Student: One proline in an exposed loop of this target, with an arginine before it and a glycine after it, seems to be touched by both antibody chains. The target is a fatty-acid-CoA ligase from Mycobacterium, possibly only one domain of it: MLARMDGVADAAVIGVPDQRLGEVGRAFVVARPGTGLDEASVIAYTREHLANFKTPRSVRFVDVLPRNAAGKVSKPQLRELG
The starting design is an antibody Fv, heavy chain then light chain: VH: QVQLQQSGAELVKPGASVKLSCKASGYTGTDPKMYWVKQRPGQGLEWIGEINVKKDKTNFNEKFKSKATLTVDKSSSTAYMQLSSLTSEDSAVYYCTRGRMFAYWGQGTLVTVSA VL: DIQMTQSPASLSVSVGETVTITCRASENILGNVAWYQQKQGKSPQLLVYAAYRLNDGVPSRFSGSGSGTQYSLKINSLQSEDFGSYYCQHKSPKSVTFGGGTKLEIK
What does that proline meet?

Tutor: It is target P33. In the starting design, heavy-chain M101 and A103 lean on it from one side, and light-chain L46, Y49 and N55 from the other. Charged target residues surround it: R32 next door, with D10 and D63 nearby. Light-chain D56 pairs with R32, light-chain R53 with D10, and both heavy-chain R100 and light-chain K91 with D63. Residue numbers simply count along each chain. Every structure and every verdict here is computed; no measured affinity backs any of them.

Student: Start with light-chain L30W, in CDR-L1. What is the predicted consequence for target engagement?

Tutor: Probably stronger engagement, so this design becomes the template. L30 makes only slight contact with target V64, P66 and Q77. W30 lies against P66, R67, S74 and Q77, and hydrogen-bonds to Q77. A likely reason is that a large aromatic side chain with a polar N-H suits a patch that is part greasy, part polar.

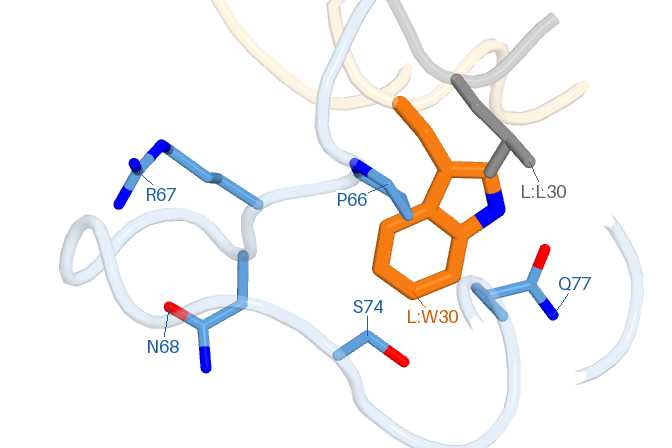
Close-up of light-chain L30W, old side chain gray and new one orange, with target P66, R67, S74 and Q77 among the residues in blue. Each close-up shows one of several predicted models, with close polar atoms joined by dashes; the text counts only contacts that most of the models share.

Student: Next, heavy-chain T30L + light-chain W30F + light-chain D56P. Is this combination tolerated without loss of affinity?

Tutor: No, a large loss of affinity is predicted, and the template stays. Heavy-chain L30 gains packing on target L37 and D38 while keeping F61. On the light chain, F30 keeps P66 and Q77 but loses R67, S74 and the hydrogen bond, and P56 loses the salt bridge to R32. The lost polar and charged contacts may outweigh the added greasy one, but the three substitutions can't be separated.

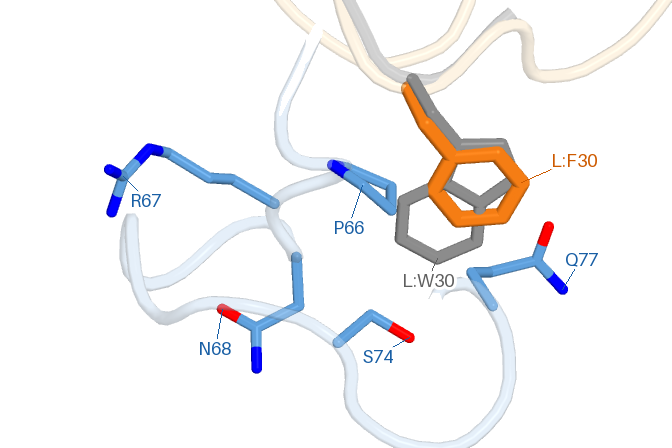
Close-up of light-chain W30F, with target P66, R67, S74 and Q77 among the residues drawn.

Student: True or false: relative to the template, light-chain W30L + P93S would favor binding to the target?

Tutor: False; it is predicted to disfavor binding, so the template is unchanged. L30 holds on to Q77 alone, losing P66, R67, S74 and the hydrogen bond. Position 93, in CDR-L3, has no steady target contact with either residue. The smaller, nonpolar L30 is the likelier cause, though this design alone doesn't prove it.

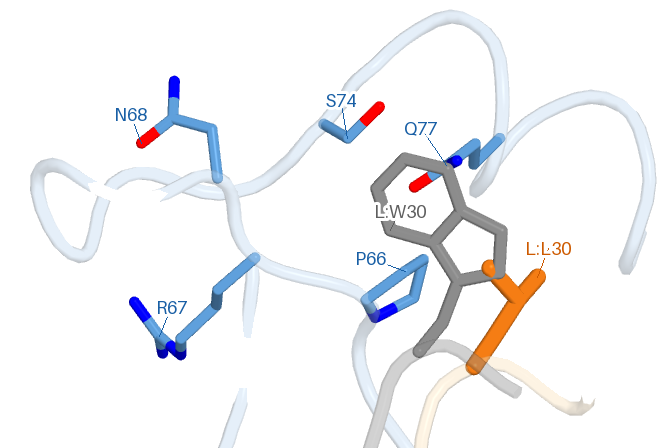
Close-up of light-chain W30L, with target P66, R67, S74 and Q77 among the residues drawn.

Student: Weaker or stronger: the binder with light-chain Y49W? That's a framework position beside P33.

Tutor: Weaker, by prediction, and the template holds. Y49 packs on target A9 and P33; W49 touches those plus V30 and R32. More contact doesn't help here. Meanwhile light-chain R53 loses its packing on D10 and ends up near R32, which carries the same charge. Perhaps the larger ring is simply too bulky for this spot.

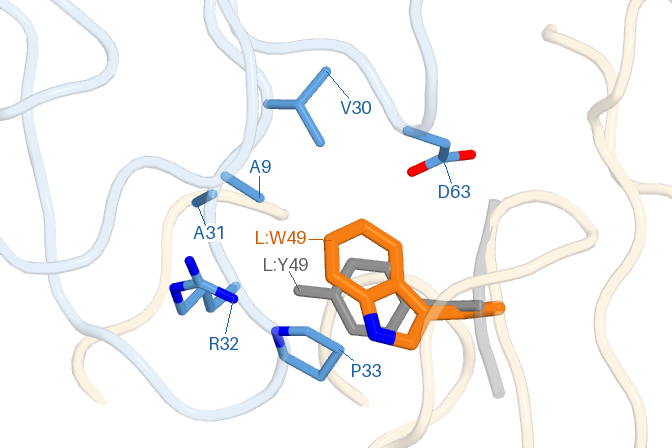
Close-up of light-chain Y49W, with target A9, V30, R32 and P33 among the residues drawn.

Student: If we make heavy-chain G29E + A103K, one in CDR-H1 and one in CDR-H3, do we lose affinity?

Tutor: No, we are predicted to gain it, and both substitutions enter the template. G29 barely reaches target T35, whereas E29 packs on G34 and T35 and its side chain hydrogen-bonds to the backbone of G34. K103 packs on P33 and G34, where A103 made only light contact. There is a price: heavy-chain R100 loses its salt bridge with D63 and its hydrogen bond to the F61 backbone. Heavy-chain T30 trades packing on F61 for a hydrogen bond to the L37 backbone. The new polar reach to the loop may outweigh those losses, but the pair can't be split yet.

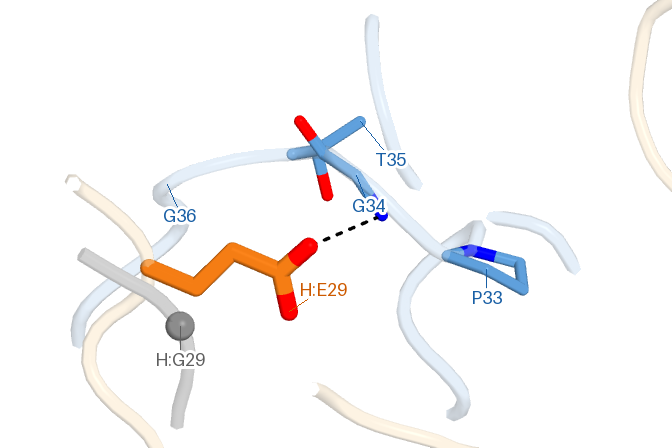
Close-up of heavy-chain G29E, with target P33, G34, T35 and G36 drawn.

Student: Then take heavy-chain E29G on its own, leaving K103 in place. What is the predicted consequence?

Tutor: Probably weaker engagement, so E29 stays in the template. G29 loses the packing on G34 and the hydrogen bond to its backbone. R100 recovers both its salt bridge with D63 and its bond to F61, yet the prediction still falls. That isolates E29 as useful when K103 is present, probably because glycine has no side chain to reach the loop.

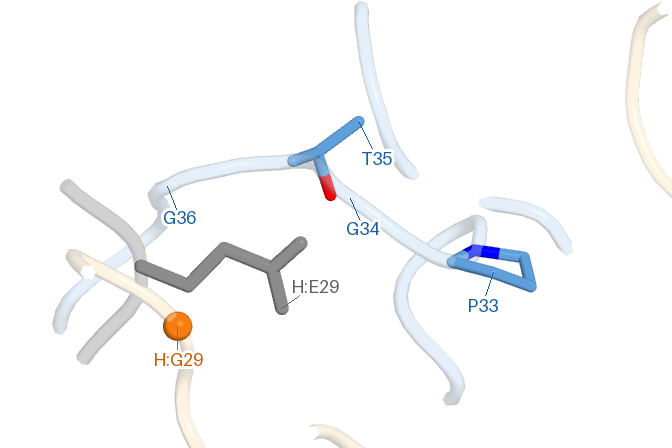
Close-up of heavy-chain E29G, with target P33, G34, T35 and G36 drawn.

Student: Is heavy-chain K103R + light-chain N32Q tolerated without loss of affinity?

Tutor: No, affinity is predicted to drop, and the template stays. R103 keeps P33 but loses G34. Light-chain Q32, in CDR-L1, still packs on V64 as N32 did. Light-chain D56 also loses its salt bridge with R32. Both substitutions preserve the general character of the side chain, so a loss of fit is plausible, but neither can be singled out.

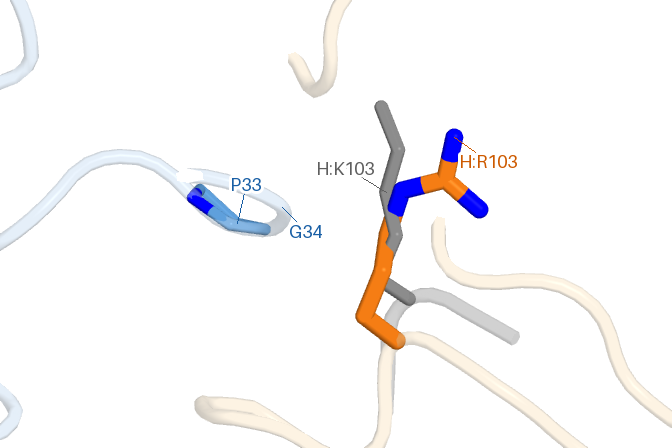
Close-up of heavy-chain K103R, with target P33 and G34 drawn.

Student: True or false: heavy-chain R100S + M101S + light-chain Y49R would favor binding, relative to the template?

Tutor: False; binding is predicted to be strongly disfavored, and the template stands. In the template, R100 packs on target A31 and F61, M101 on P33 and D63, and Y49 on A9 and P33. The model can't place any of the three replacements with confidence. Swapping large side chains for small serines, and an aromatic ring for a charge, probably strips the center of the site, though the shares are unknown.

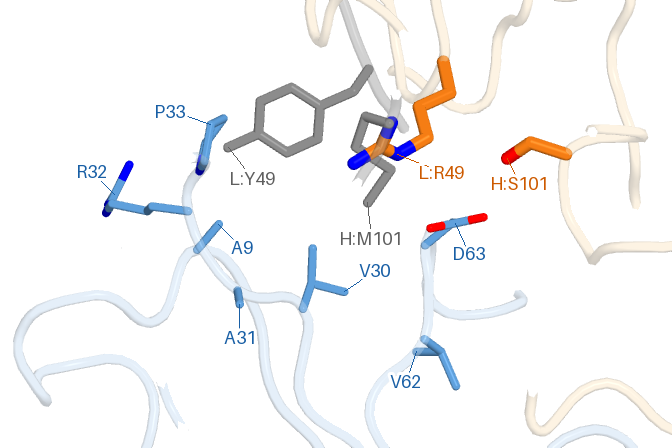
Close-up of light-chain Y49R and heavy-chain M101S, with target A9, P33 and D63 among the residues drawn.

Student: Weaker or stronger: the binder with light-chain P93S alone?

Tutor: Neither; predicted affinity is about the same, and the template is kept as it was. Neither P93 nor S93 has a steady contact with the target, which fits. It also suggests that W30L caused the loss when the two were paired, although the template has changed since then.

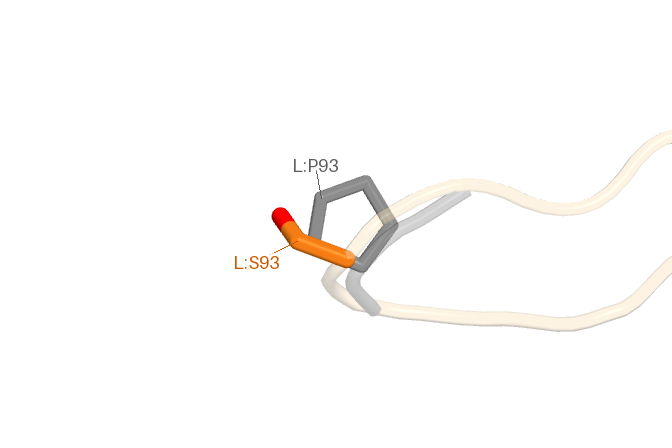
Close-up of light-chain P93S, with no target residue close enough to be drawn.

Student: If we make heavy-chain E29G + light-chain W30L + light-chain R53Y, do we lose affinity?

Tutor: Yes, the predicted fall is large, and the template remains. G29 gives up the G34 contacts, and L30 keeps P66 and Q77 but not R67. In CDR-L2, R53 packs on A9 and D10, bonds to the A9 backbone and forms a salt bridge with D10; Y53 retains only a hydrogen bond to D10. R100 regains D63, as it did with E29G alone. Several contacts weaken at once, so R53Y can't be judged separately.

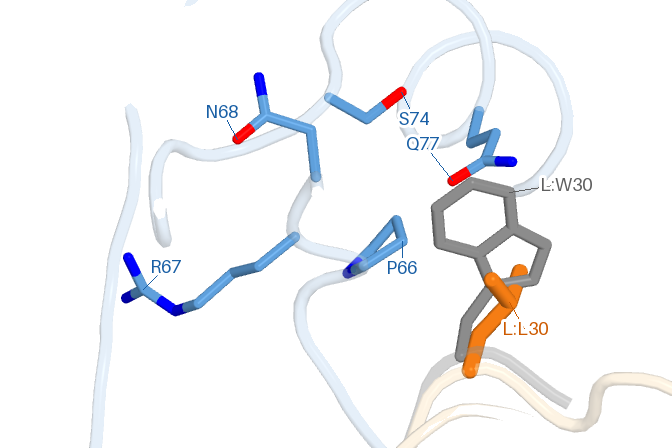
Close-up of light-chain W30L, with target P66, R67, S74 and Q77 among the residues drawn.

Student: Now heavy-chain T30F. What is the predicted consequence for target engagement?

Tutor: Probably weaker engagement; T30 is retained. T30 hydrogen-bonds to the L37 backbone and packs on D38, while F30 only grazes L37. R100 gains packing on V62 and a salt bridge with D63, without rescuing the prediction. The likely reason is that phenylalanine's side chain can't hydrogen-bond.

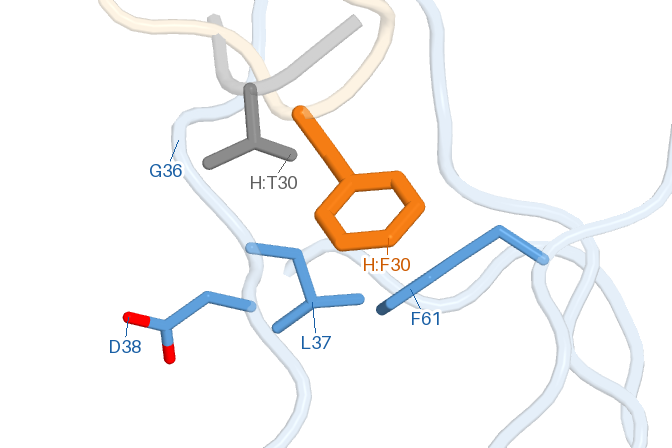
Close-up of heavy-chain T30F, with target G36, L37, D38 and F61 drawn.

Student: Is heavy-chain T30L + light-chain G31I + light-chain N32W tolerated without loss of affinity?

Tutor: No, a large loss is predicted, and the template stays. T30 has the L37 and D38 contacts just described, G31 brushes V64, and N32 packs on V64. None of the replacements is placed confidently. Three bulkier or greasier side chains may fit poorly here, but the model doesn't show which one does the harm.

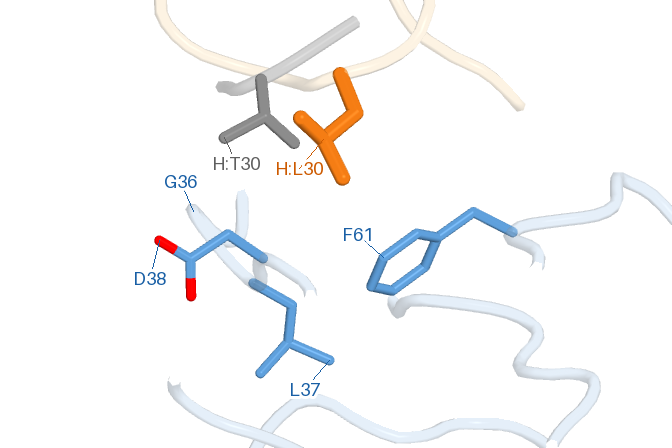
Close-up of heavy-chain T30L, with target G36, L37, D38 and F61 drawn.

Student: True or false: heavy-chain Y104R + light-chain K91R would favor binding, relative to the template?

Tutor: False; it is predicted to disfavor binding, and the template is unchanged. R91 keeps the salt bridge with D63, and R104 touches G34 as lightly as Y104 did. Light-chain N32 even gains a hydrogen bond to D63, while E29 loses its packing on G34. These contacts don't clearly explain the result.

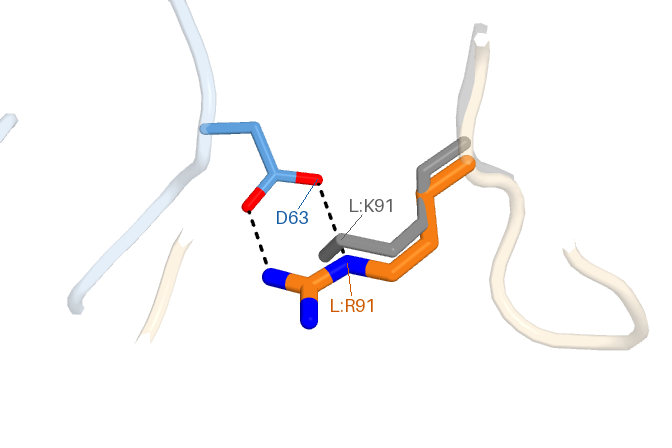
Close-up of light-chain K91R, with target D63 drawn.

Student: Weaker or stronger: the binder with heavy-chain M101G + light-chain Y52K + light-chain R53F?

Tutor: Stronger, by prediction, and all three enter the template. G101 loses M101's packing on P33 and D63. K52, where Y52 had no steady contact, sits near R67, a like charge. F53 gives up R53's salt bridge and hydrogen bond but still packs on A9 and D10. Y49 adds V30, and light-chain S67 adds A69. The listed contacts don't account for the gain, and no one substitution can claim it.

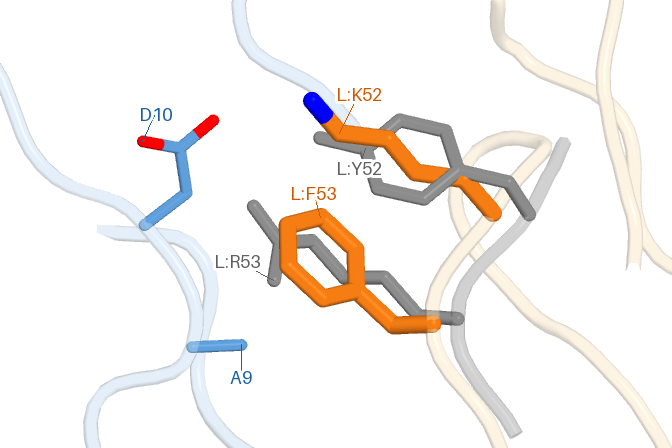
Close-up of light-chain R53F and Y52K, with target A9 and D10 drawn.

Student: If we make light-chain Y49F, do we lose affinity?

Tutor: No, predicted affinity is kept, about level with the template, which stays as it is. F49 packs on A9, V30 and P33 like Y49, and adds R32. The backbone of light-chain L54 gains a hydrogen bond to R32, while R100 loses A31 and S67 loses A69. The ring probably matters more here than its hydroxyl.

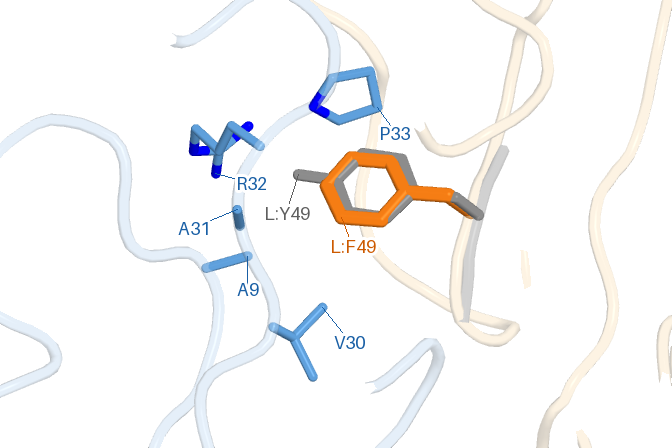
Close-up of light-chain Y49F, with target A9, V30, R32 and P33 among the residues drawn.

Student: Which design is best overall?

Tutor: The one with heavy-chain G29E + M101G + A103K and light-chain L30W + Y52K + R53F, predicted to bind far better than the start: VH: QVQLQQSGAELVKPGASVKLSCKASGYTETDPKMYWVKQRPGQGLEWIGEINVKKDKTNFNEKFKSKATLTVDKSSSTAYMQLSSLTSEDSAVYYCTRGRGFKYWGQGTLVTVSA VL: DIQMTQSPASLSVSVGETVTITCRASENIWGNVAWYQQKQGKSPQLLVYAAKFLNDGVPSRFSGSGSGTQYSLKINSLQSEDFGSYYCQHKSPKSVTFGGGTKLEIK

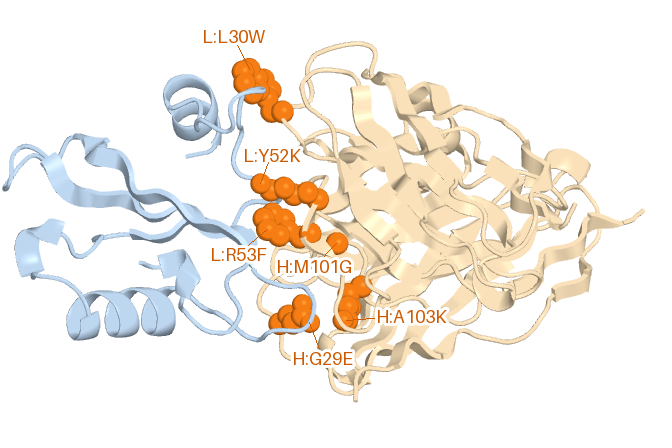
The whole final complex, target pale blue and binder pale orange, with the side chains that differ from the start as orange spheres.

Student: So what does this target want from a binder?

Tutor: The predictions favor a large aromatic with some polarity at light-chain 30, where W reaches P66, R67, S74 and Q77; L is worse, and F appears only in a losing combination. At heavy-chain 29 they favor E, which reaches G34 and T35. Heavy-chain 30 suits a small polar T bonded to the L37 backbone: F is worse alone, and L fails in both combinations that include it. Beside P33, light-chain 49 wants a ring of modest size, Y or F, rather than W. K at heavy-chain 103 covers P33 and G34, though its own share is unproven.

Opposite charges also recur: light-chain D56 faces R32, and light-chain K91 faces D63. At light-chain 53, F sits in the best design, but only as part of a group. Avoid trading polar contacts for grease at the L37 loop, overfilling the space beside P33, or changing several contact residues at once. K52 near R67 is a possible weak point, still untested by itself.